Fitting a nanobody to 7,8-dihydroneopterin aldolase

A surface that mixes exposed nonpolar side chains with exposed backbone poses a double chemical problem. A binder must cover the greasy groups, yet any backbone amide or carbonyl that it cuts off from water needs a new hydrogen-bond partner. The site considered here, on 7,8-dihydroneopterin aldolase from Bacteroidales, is such a surface, formed by a helix, the loop after it and the neighbouring strands. All structures and binding effects described here are predicted by computation, not measured in a laboratory.

Target sequence: MKTIEIALSDLHFHARHGVFKQENIVGNEFIVALNVRIPFTDGIDDDDLDATISYADLYDIIADEMKRPRKLLETVANDICLRICGKWPQILSGEITICKSTPPIPGITGSASVRLFF

Starting nanobody: QVQLVESGGGLVQAGGSLRLSCAASESISSFLKIGWFRQAPGPEREFVATILMIGGSTYYRNSVKGRFTISRDNAKNTVYLQMNNMKPEDTAVYYCAARRISFGSEREQTLYWGQGTQVTVSS

A model of the two together, with the target as the first chain:
């Protein structure tokens, strides 16, 4: 089956997700990536905007969910998944990655991330 | 082990109707979505229809829109494809597919397929 992937990469947000109170006050830097796969249809051959998904609309959903603090990154990823799948039932599959750039773990020099496959 | 069993395939005259059933071995509400794909002679399996388990939103391939209807019965753990006004180009093996969410690795099975059911439309 012929498919199209629409992807948003390296989306930077300042947000207040986390289980620690200081995270909820000061915030952290997050990097988000999303890809979705849809069927290739006759509308794409005809340059029809309705045959695809606007990456601007995908971004708006992500940005909105990043503004609402949650304890778990899994919750953020799941909420994004449910909203985009509800708006575009034609999505066959996708992947969301949410990365906390500087997790508040003593001694850590790397990042922490959650990855949801749908 | 998730199992999907299709039934309702067969031979039908052009302009006729068939209803396919996809029975799941567990609650269909545990999936993100369930849909139908078909394969005519050739390498490509094409999308036909899908239904989201939350909210019940549906989407159809343009060539079947208005003729085919996907639906579900949660109590019977079954998804249906009602195929009306059938045409010879609808002749294919029809497959049920179910998608689940995974927070694990790519190795976790998130896509499940049935064995397929033959649909033949004669002129």
């Amino acid at each position: 089956m012929k498919t199209i992937e629409i992807a948003l990469s390296d989306l930077h947000f300042h947000a207040r997700h986390g289980v620690f109170k200081q995270e909820n006050i000061v915030g952290n830097e997050f990097i988000v990536a999303l890809n979705v796969r849809i069927p290739f249809t006759d509308g794409i051959d005809d340059d029809d905007l309705d045959a695809t998904i606007s990456y601007a609309d995908l971004y708006d959903i992500i940005a909105d969910e990043m503004k609402r603090p949650r304890k778990l990154l899994e919750t953020v990823a799941n909420d994004i998944c449910l909203r985009i799948c509800g708006k575009w039932p034609q999505i066959l599959s996708g992947e969301i990655t949410i990365c906390k750039s500087t997790p508040p773990i003593p001694g850590i020099t790397g990042s922490a991330s959650v990855r949801l496959f749908f | 082990q998730v199992q999907l069993v299709e039934s309702g395939g067969g031979l039908v005259q052009a302009g006729g109707s068939l209803r396919l059933s996809c029975a799941a071995s567990e609650s269909i509400s545990s999936f993100l979505k369930i849909g139908w794909f078909r394969q005519a002679p050739g390498p490509e399996r094409e999308f036909v229809a899908t239904i989201l388990m939350i909210g019940g939103s549906t989407y159809y391939r343009n060539s079947v829109k208005g003729r085919f209807t996907i639906s579900r019965d949660n109590a019977k753990n079954t998804v249906y494809l009602q195929m009306n006004n059938m045409k010879p180009e609808d002749t294919a093996v029809y497959y049920c597919a179910a998608r689940r969410i995974s927070f694990g690795s790519e190795r976790e099975q998130t896509l499940y397929w049935g064995q397929g059911t033959q649909v033949t439309v004669s002129s």

Numbering is sequential along each chain and follows no antibody scheme. Target residues are always labelled as such, and all others belong to the nanobody.

In the starting model, CDR3 lies along the target's last strand. S102 pairs backbone to backbone with target F117, I101 rests on target C81 and L116, and F103 meets target E74 and L116. R99 hydrogen-bonds to the backbone of target L92, as does K33 of CDR1. CDR2 covers the helix and following loop, while framework residues F37 and E44 meet target M1. Each variant is compared with its parent, the best design so far.

1. Annotation for L111->G: predicted to be affinity-enhancing. Neither leucine nor glycine at this CDR3 position keeps in contact with the target. The difference appears at R99, which exchanges packing against target F118 for a hydrogen bond to that residue's backbone. Glycine allows backbone angles that leucine disfavors, so it may let the loop settle differently. This variant becomes the parent.

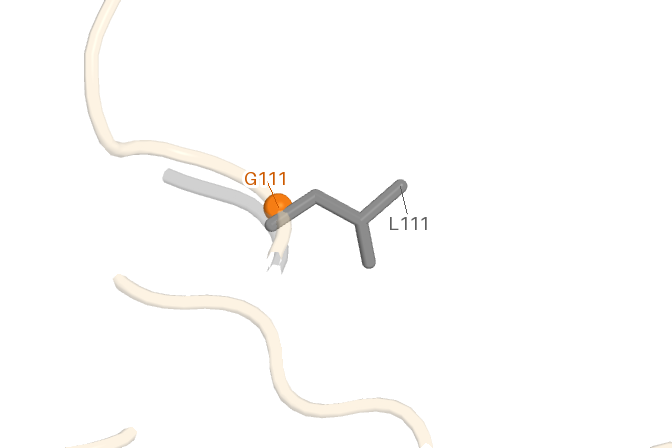
L111->G, with no target residue near enough to draw; close-ups show the old side chain in gray, the new one in orange and target residues in blue. In every panel, a dashed line is a polar contact in that particular model; the discussion ignores those that don't recur across predictions.

2. L32->Y + K33->V + E106->W is likely a large setback. In the parent's CDR1, L32 lies against target F118 and K33 hydrogen-bonds to the backbone of target I91 and L92, while E106 in CDR3 only grazes target F117. The variant cannot be placed reliably on the target. Valine cannot replace lysine's side-chain hydrogen bonds, and the new aromatics may be too bulky, but these effects are not separated. The parent stays.

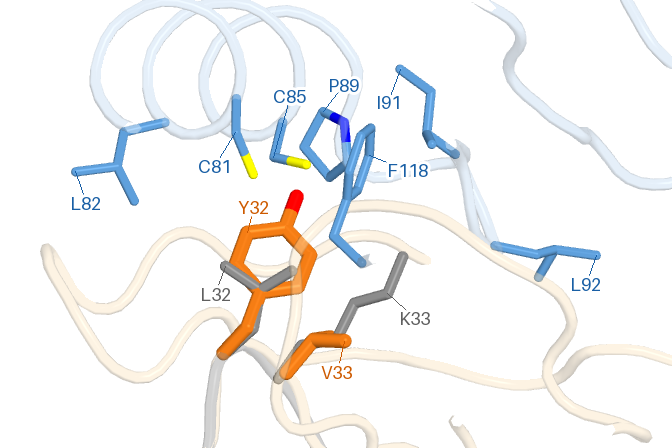
L32->Y + K33->V, laid onto the parent's pose, with target I91, L92 and F118.

3. Note on S105->E: predicted binding stays about where it was. Serine at this CDR3 position has no lasting contact, and glutamate merely brushes target F117. The added charge probably remains mostly in water, and the change is not kept.

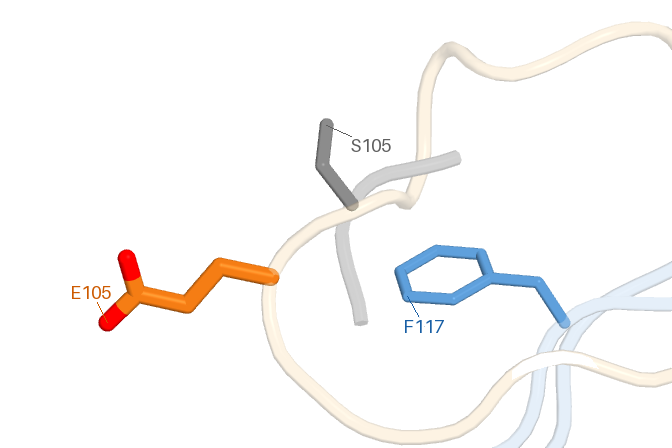
S105->E beside target F117.

4. With R99->H + S102->K + F103->T + S105->T in place, the target is predicted to be engaged far worse than by the parent. The parent's R99 bonds to the backbone of target L92 and F118, S102 pairs with target F117, and F103 covers target E74 and L116. No dependable binding mode remains. Histidine's shorter reach and the loss of the phenyl ring are plausible causes, though neither is isolated. The variant is dropped.

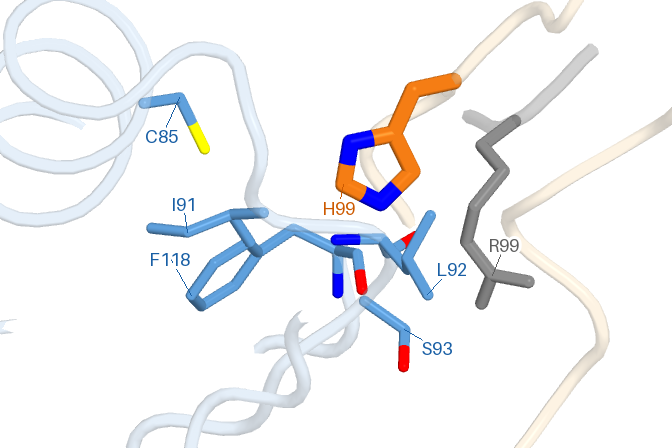
R99->H near target L92, S93 and F118.

5. Annotation for I54->Y + Y59->L + S102->V + E106->W: predicted to be strongly affinity-reducing. In the parent's CDR2, I54 touches target L82 and Y59 lies on target P89 and Q90. These residues change together with the strand-pairing S102 in CDR3, and the model finds no convincing complex. The damage could arise in either loop, and none of the changes is retained.

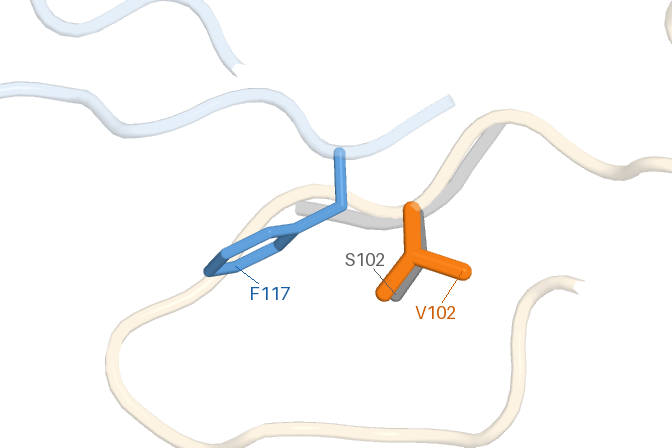
S102->V beside target F117.

6. Y59->K is likely a large setback. Tyrosine offers a flat ring to target P89 and Q90, and aromatic rings generally sit well against proline. With flexible, charged lysine there, the nanobody's placement becomes uncertain. Because this change stands alone, it suggests that the ring is an important support for the interface. Y59 stays.

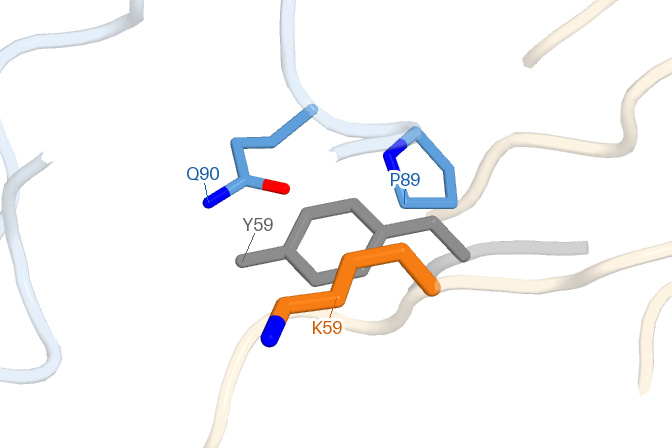
Y59->K with target P89 and Q90.

7. Note on I54->V: computed binding holds roughly level. Valine is one carbon smaller and no longer stays in touch with target L82. That contact therefore seems to contribute little, and the parent is retained.

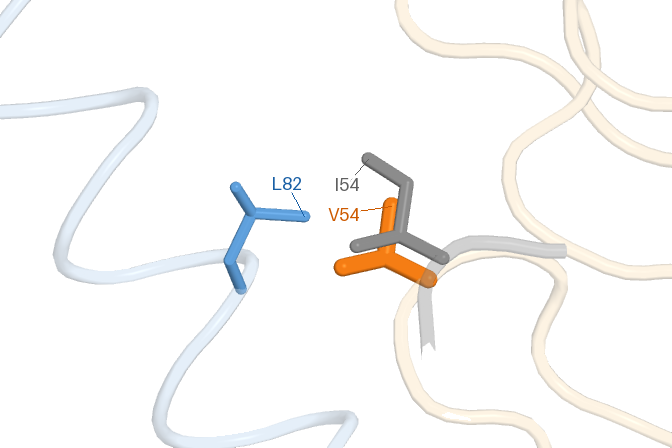
I54->V beside target L82.

8. With S105->R in place, the target is expected to be engaged about as well as by the parent. Arginine, like serine, finds no stable partner. Since either charge is tolerated, position 105 probably faces solvent in this parent. The change is not kept.

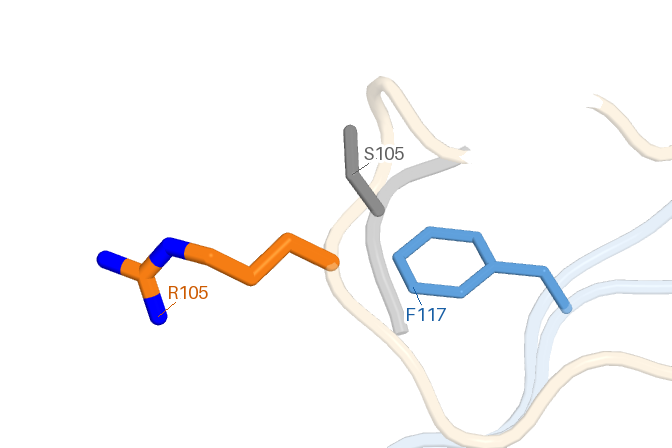
S105->R near target F117.

9. Annotation for R99->Y: predicted to be affinity-reducing. Arginine lies against target S93 and hydrogen-bonds to the backbone of target L92 and F118, whereas the tyrosine variant has no well-defined position on the target. A guanidinium group on a flexible chain can bridge separate backbone oxygens, which a rigid phenol probably cannot do here. R99 stays.

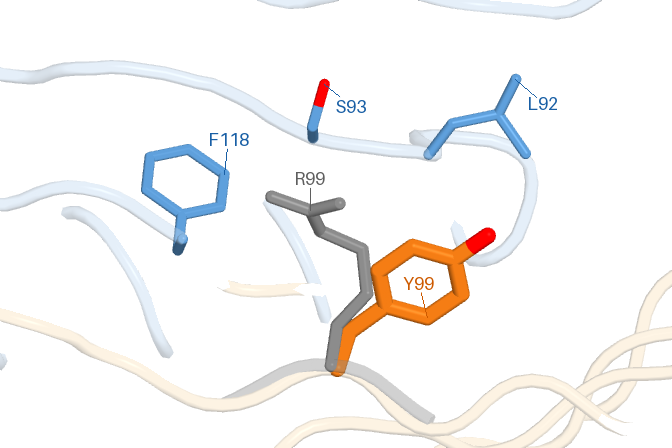
R99->Y with target L92, S93 and F118.

10. L32->V + R99->S + S102->D is likely a severe setback. It shortens the side chain that meets target F118, removes the bridging arginine and puts a negative charge at the strand pairing. No trustworthy complex emerges. Losing R99 may explain part of this, as variant 9 suggests, but each change's share is unknown. The parent stands.

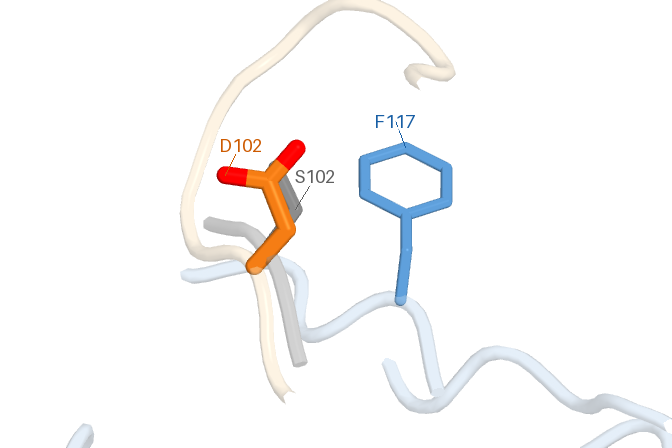
S102->D beside target F117.

11. Note on S102->P: predicted binding drops sharply. The parent's hydrogen bonding to target F117 runs through the backbone, which proline alters by removing the amide hydrogen and restricting rotation. The variant no longer docks convincingly, most likely because the loop cannot pair with the target strand. S102 stays.

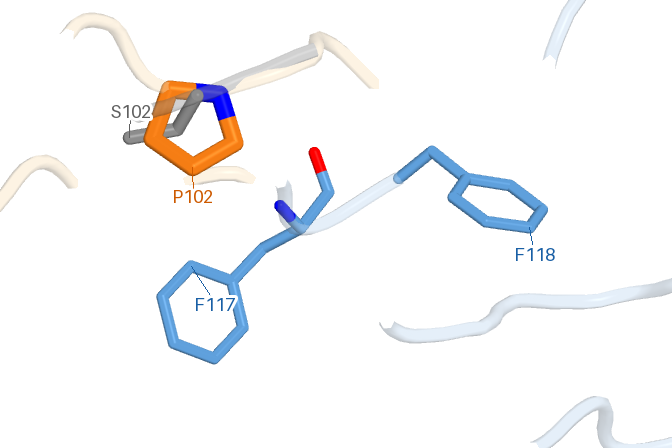
S102->P, laid onto the parent's pose, with target F117 and F118.

12. With S105->H in place, modelled engagement is about the same as the parent's. Histidine skims target F117, and framework F47 comes to rest on target L92. Neither contact brings an evident gain, so the parent is unchanged.

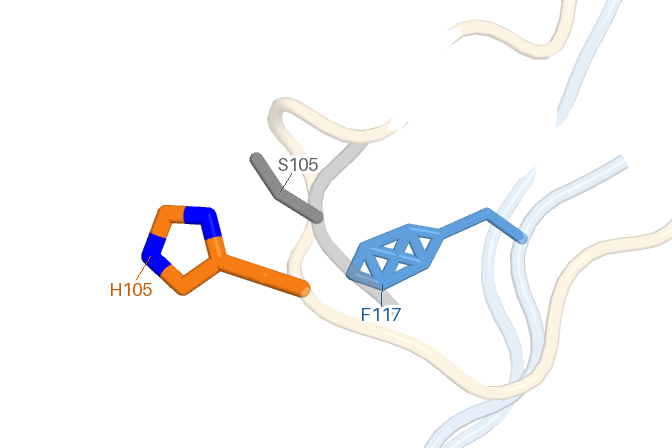
S105->H beside target F117.

13. Annotation for L32->P + S102->I + F103->Y + E106->D: predicted to be strongly affinity-reducing. The parent uses L32, S102 and F103 to hold target F118, F117 and L116 respectively, and the variant cannot be positioned with confidence. Proline may distort CDR1, or the larger CDR3 side chains may crowd the strand. The combination cannot distinguish these possibilities, and it is discarded.

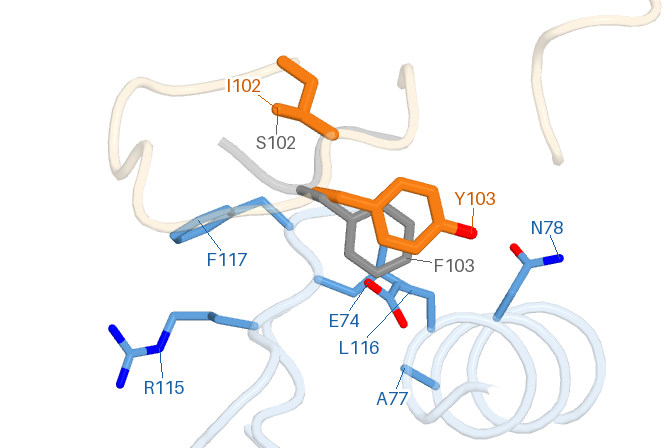
S102->I + F103->Y with target E74, L116 and F117.

14. I54->M + R99->Y + F103->R is likely a major setback. It repeats the unfavorable change of variant 9 and puts a charge where F103 covers target L116. Although target E74 is a potential partner for arginine, no reliable complex results. The loss exceeds that for R99->Y alone, suggesting an added cost from one or both of the other changes. The parent stays.

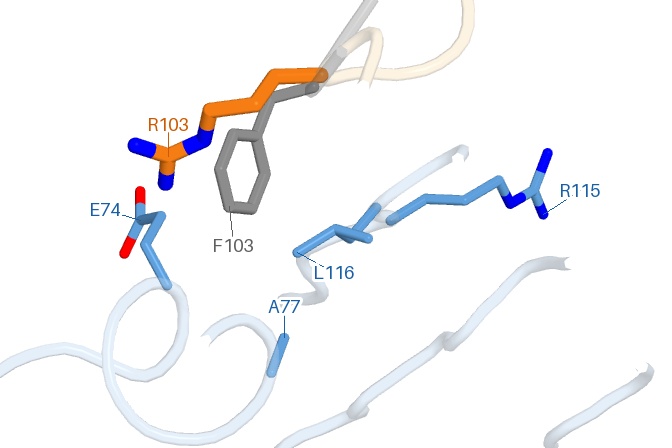
F103->R, laid onto the parent's pose, with target E74, A77, R115 and L116.

15. Note on T110->V: predicted binding goes up. Both side chains at this CDR3 position lie against target F117. Valine has nearly the shape of threonine, with a methyl in place of the hydroxyl, so it probably gives the aromatic ring a better nonpolar neighbour. This variant becomes the parent.

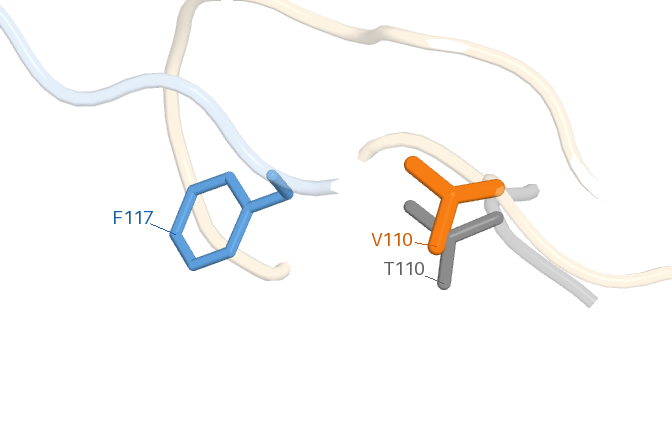
T110->V beside target F117.

16. With S57->A + G104->S + E108->S in place, the target is predicted to be engaged better than by the parent. In CDR2, S57 only grazes target G86 and P89, whereas alanine settles onto that proline. Position 104 trades its backbone hydrogen bond with target R115 for a light touch on target F117, and position 108 stays out of contact. Elsewhere F47 gains target L92, V110 gains target F118 and I54 loses target L82. Added nonpolar packing may outweigh the losses, though no single change can be credited. All three are carried forward.

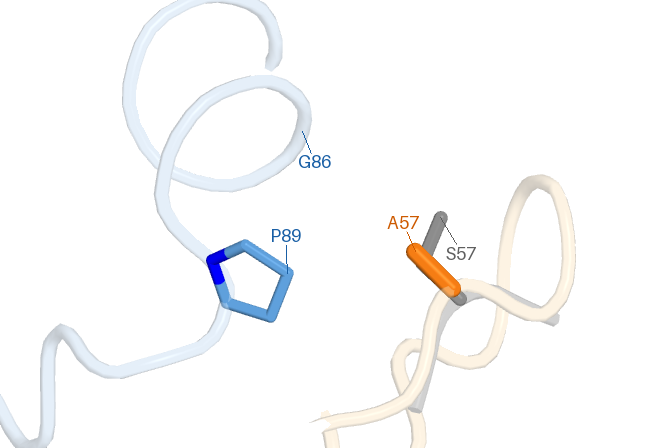
S57->A with target G86 and P89.

17. Annotation for R100->L: predicted to be strongly affinity-reducing. Either side chain at this CDR3 position only brushes target F117 and F118. R99 loses its packing with target S93 and V110 with target F118, but K33 gains contact with target L92 and framework R45 pairs with the backbone of target M1. These mixed shifts do not explain so large a loss. Arginine may help shape the loop, and it is kept.

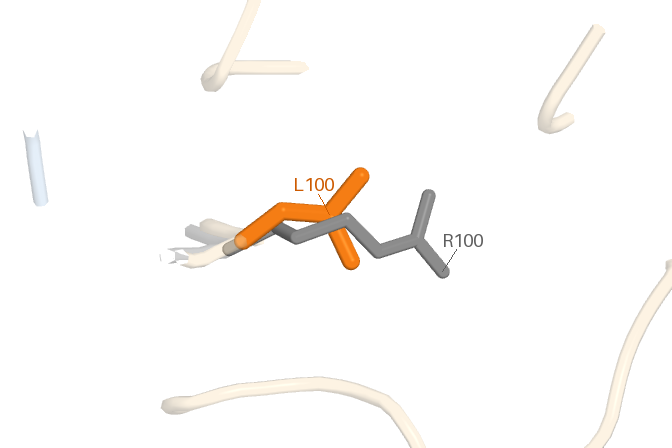
R100->L, with no target residue near enough to draw.

18. L52->F + S105->E + E106->D + R107->E is likely an improvement. In CDR2, leucine reaches only target C85, whereas phenylalanine spreads over target L82, C85 and G86, where glycine presumably leaves room on the helix. E105 keeps serine's contact with target F117 and adds a salt bridge to target R115. Positions 106 and 107 remain out of contact, while L32 gains target C81 and I54 regains target L82. The ring and the salt bridge are both plausible contributors, but neither is isolated, and S105->E alone made no clear difference in an earlier parent. All four changes are kept.

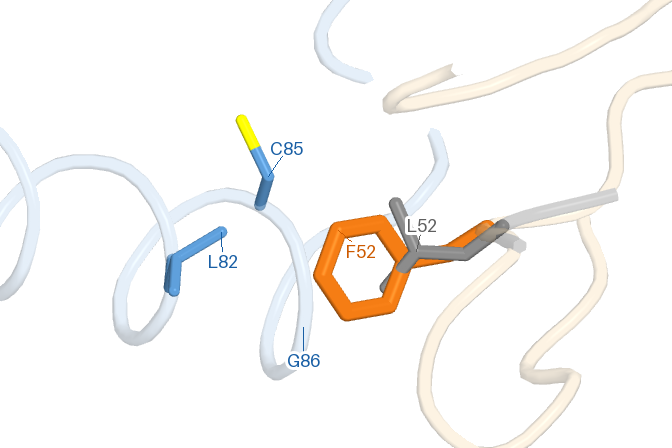
L52->F with target L82, C85 and G86.

Variant 18 is the best design overall and is predicted to bind far better than the starting nanobody. It carries L52->F + S57->A + G104->S + S105->E + E106->D + R107->E + E108->S + T110->V + L111->G.

Final nanobody: QVQLVESGGGLVQAGGSLRLSCAASESISSFLKIGWFRQAPGPEREFVATIFMIGGATYYRNSVKGRFTISRDNAKNTVYLQMNNMKPEDTAVYYCAARRISFSEDESQVGYWGQGTQVTVSS

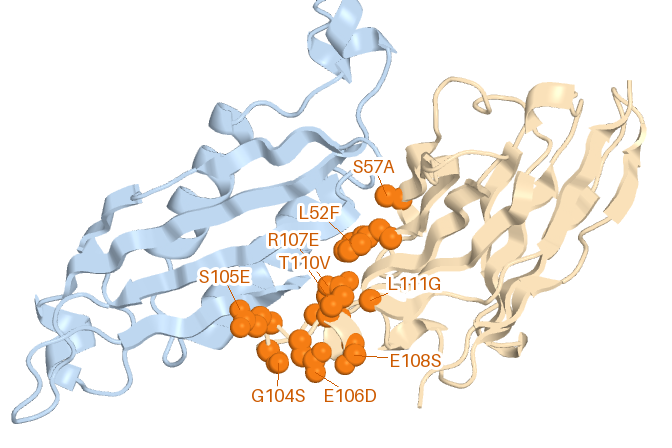
The whole final complex, with the target in pale blue, the nanobody in pale orange and side chains that differ from the start as orange spheres.

The predictions favor a binder that satisfies this target's backbone and covers the nonpolar surface around it. For the backbone, they favor arginine at 99 to bridge target L92 and F118, and a residue at 102, here serine, that can pair with target F117. For the surface, they favor an aromatic ring at 59 against target P89 and a small nonpolar side chain at 110 against target F117. Arginine at 100 and glycine at 111 are also preferred, perhaps for loop shape.

Support is less direct for F52 on the helix, A57 on the loop, E105 near target R115, and the retained L32, K33 and F103, since their apparent value comes from combined changes. I101 supplies nonpolar contact but is never varied. Position 105 tolerates diverse polar side chains, and position 54 accepts valine. The changes to avoid, as modelled, are proline at 102, lysine at 59, leucine at 100, tyrosine at 99, and replacing several of the central contact residues at once.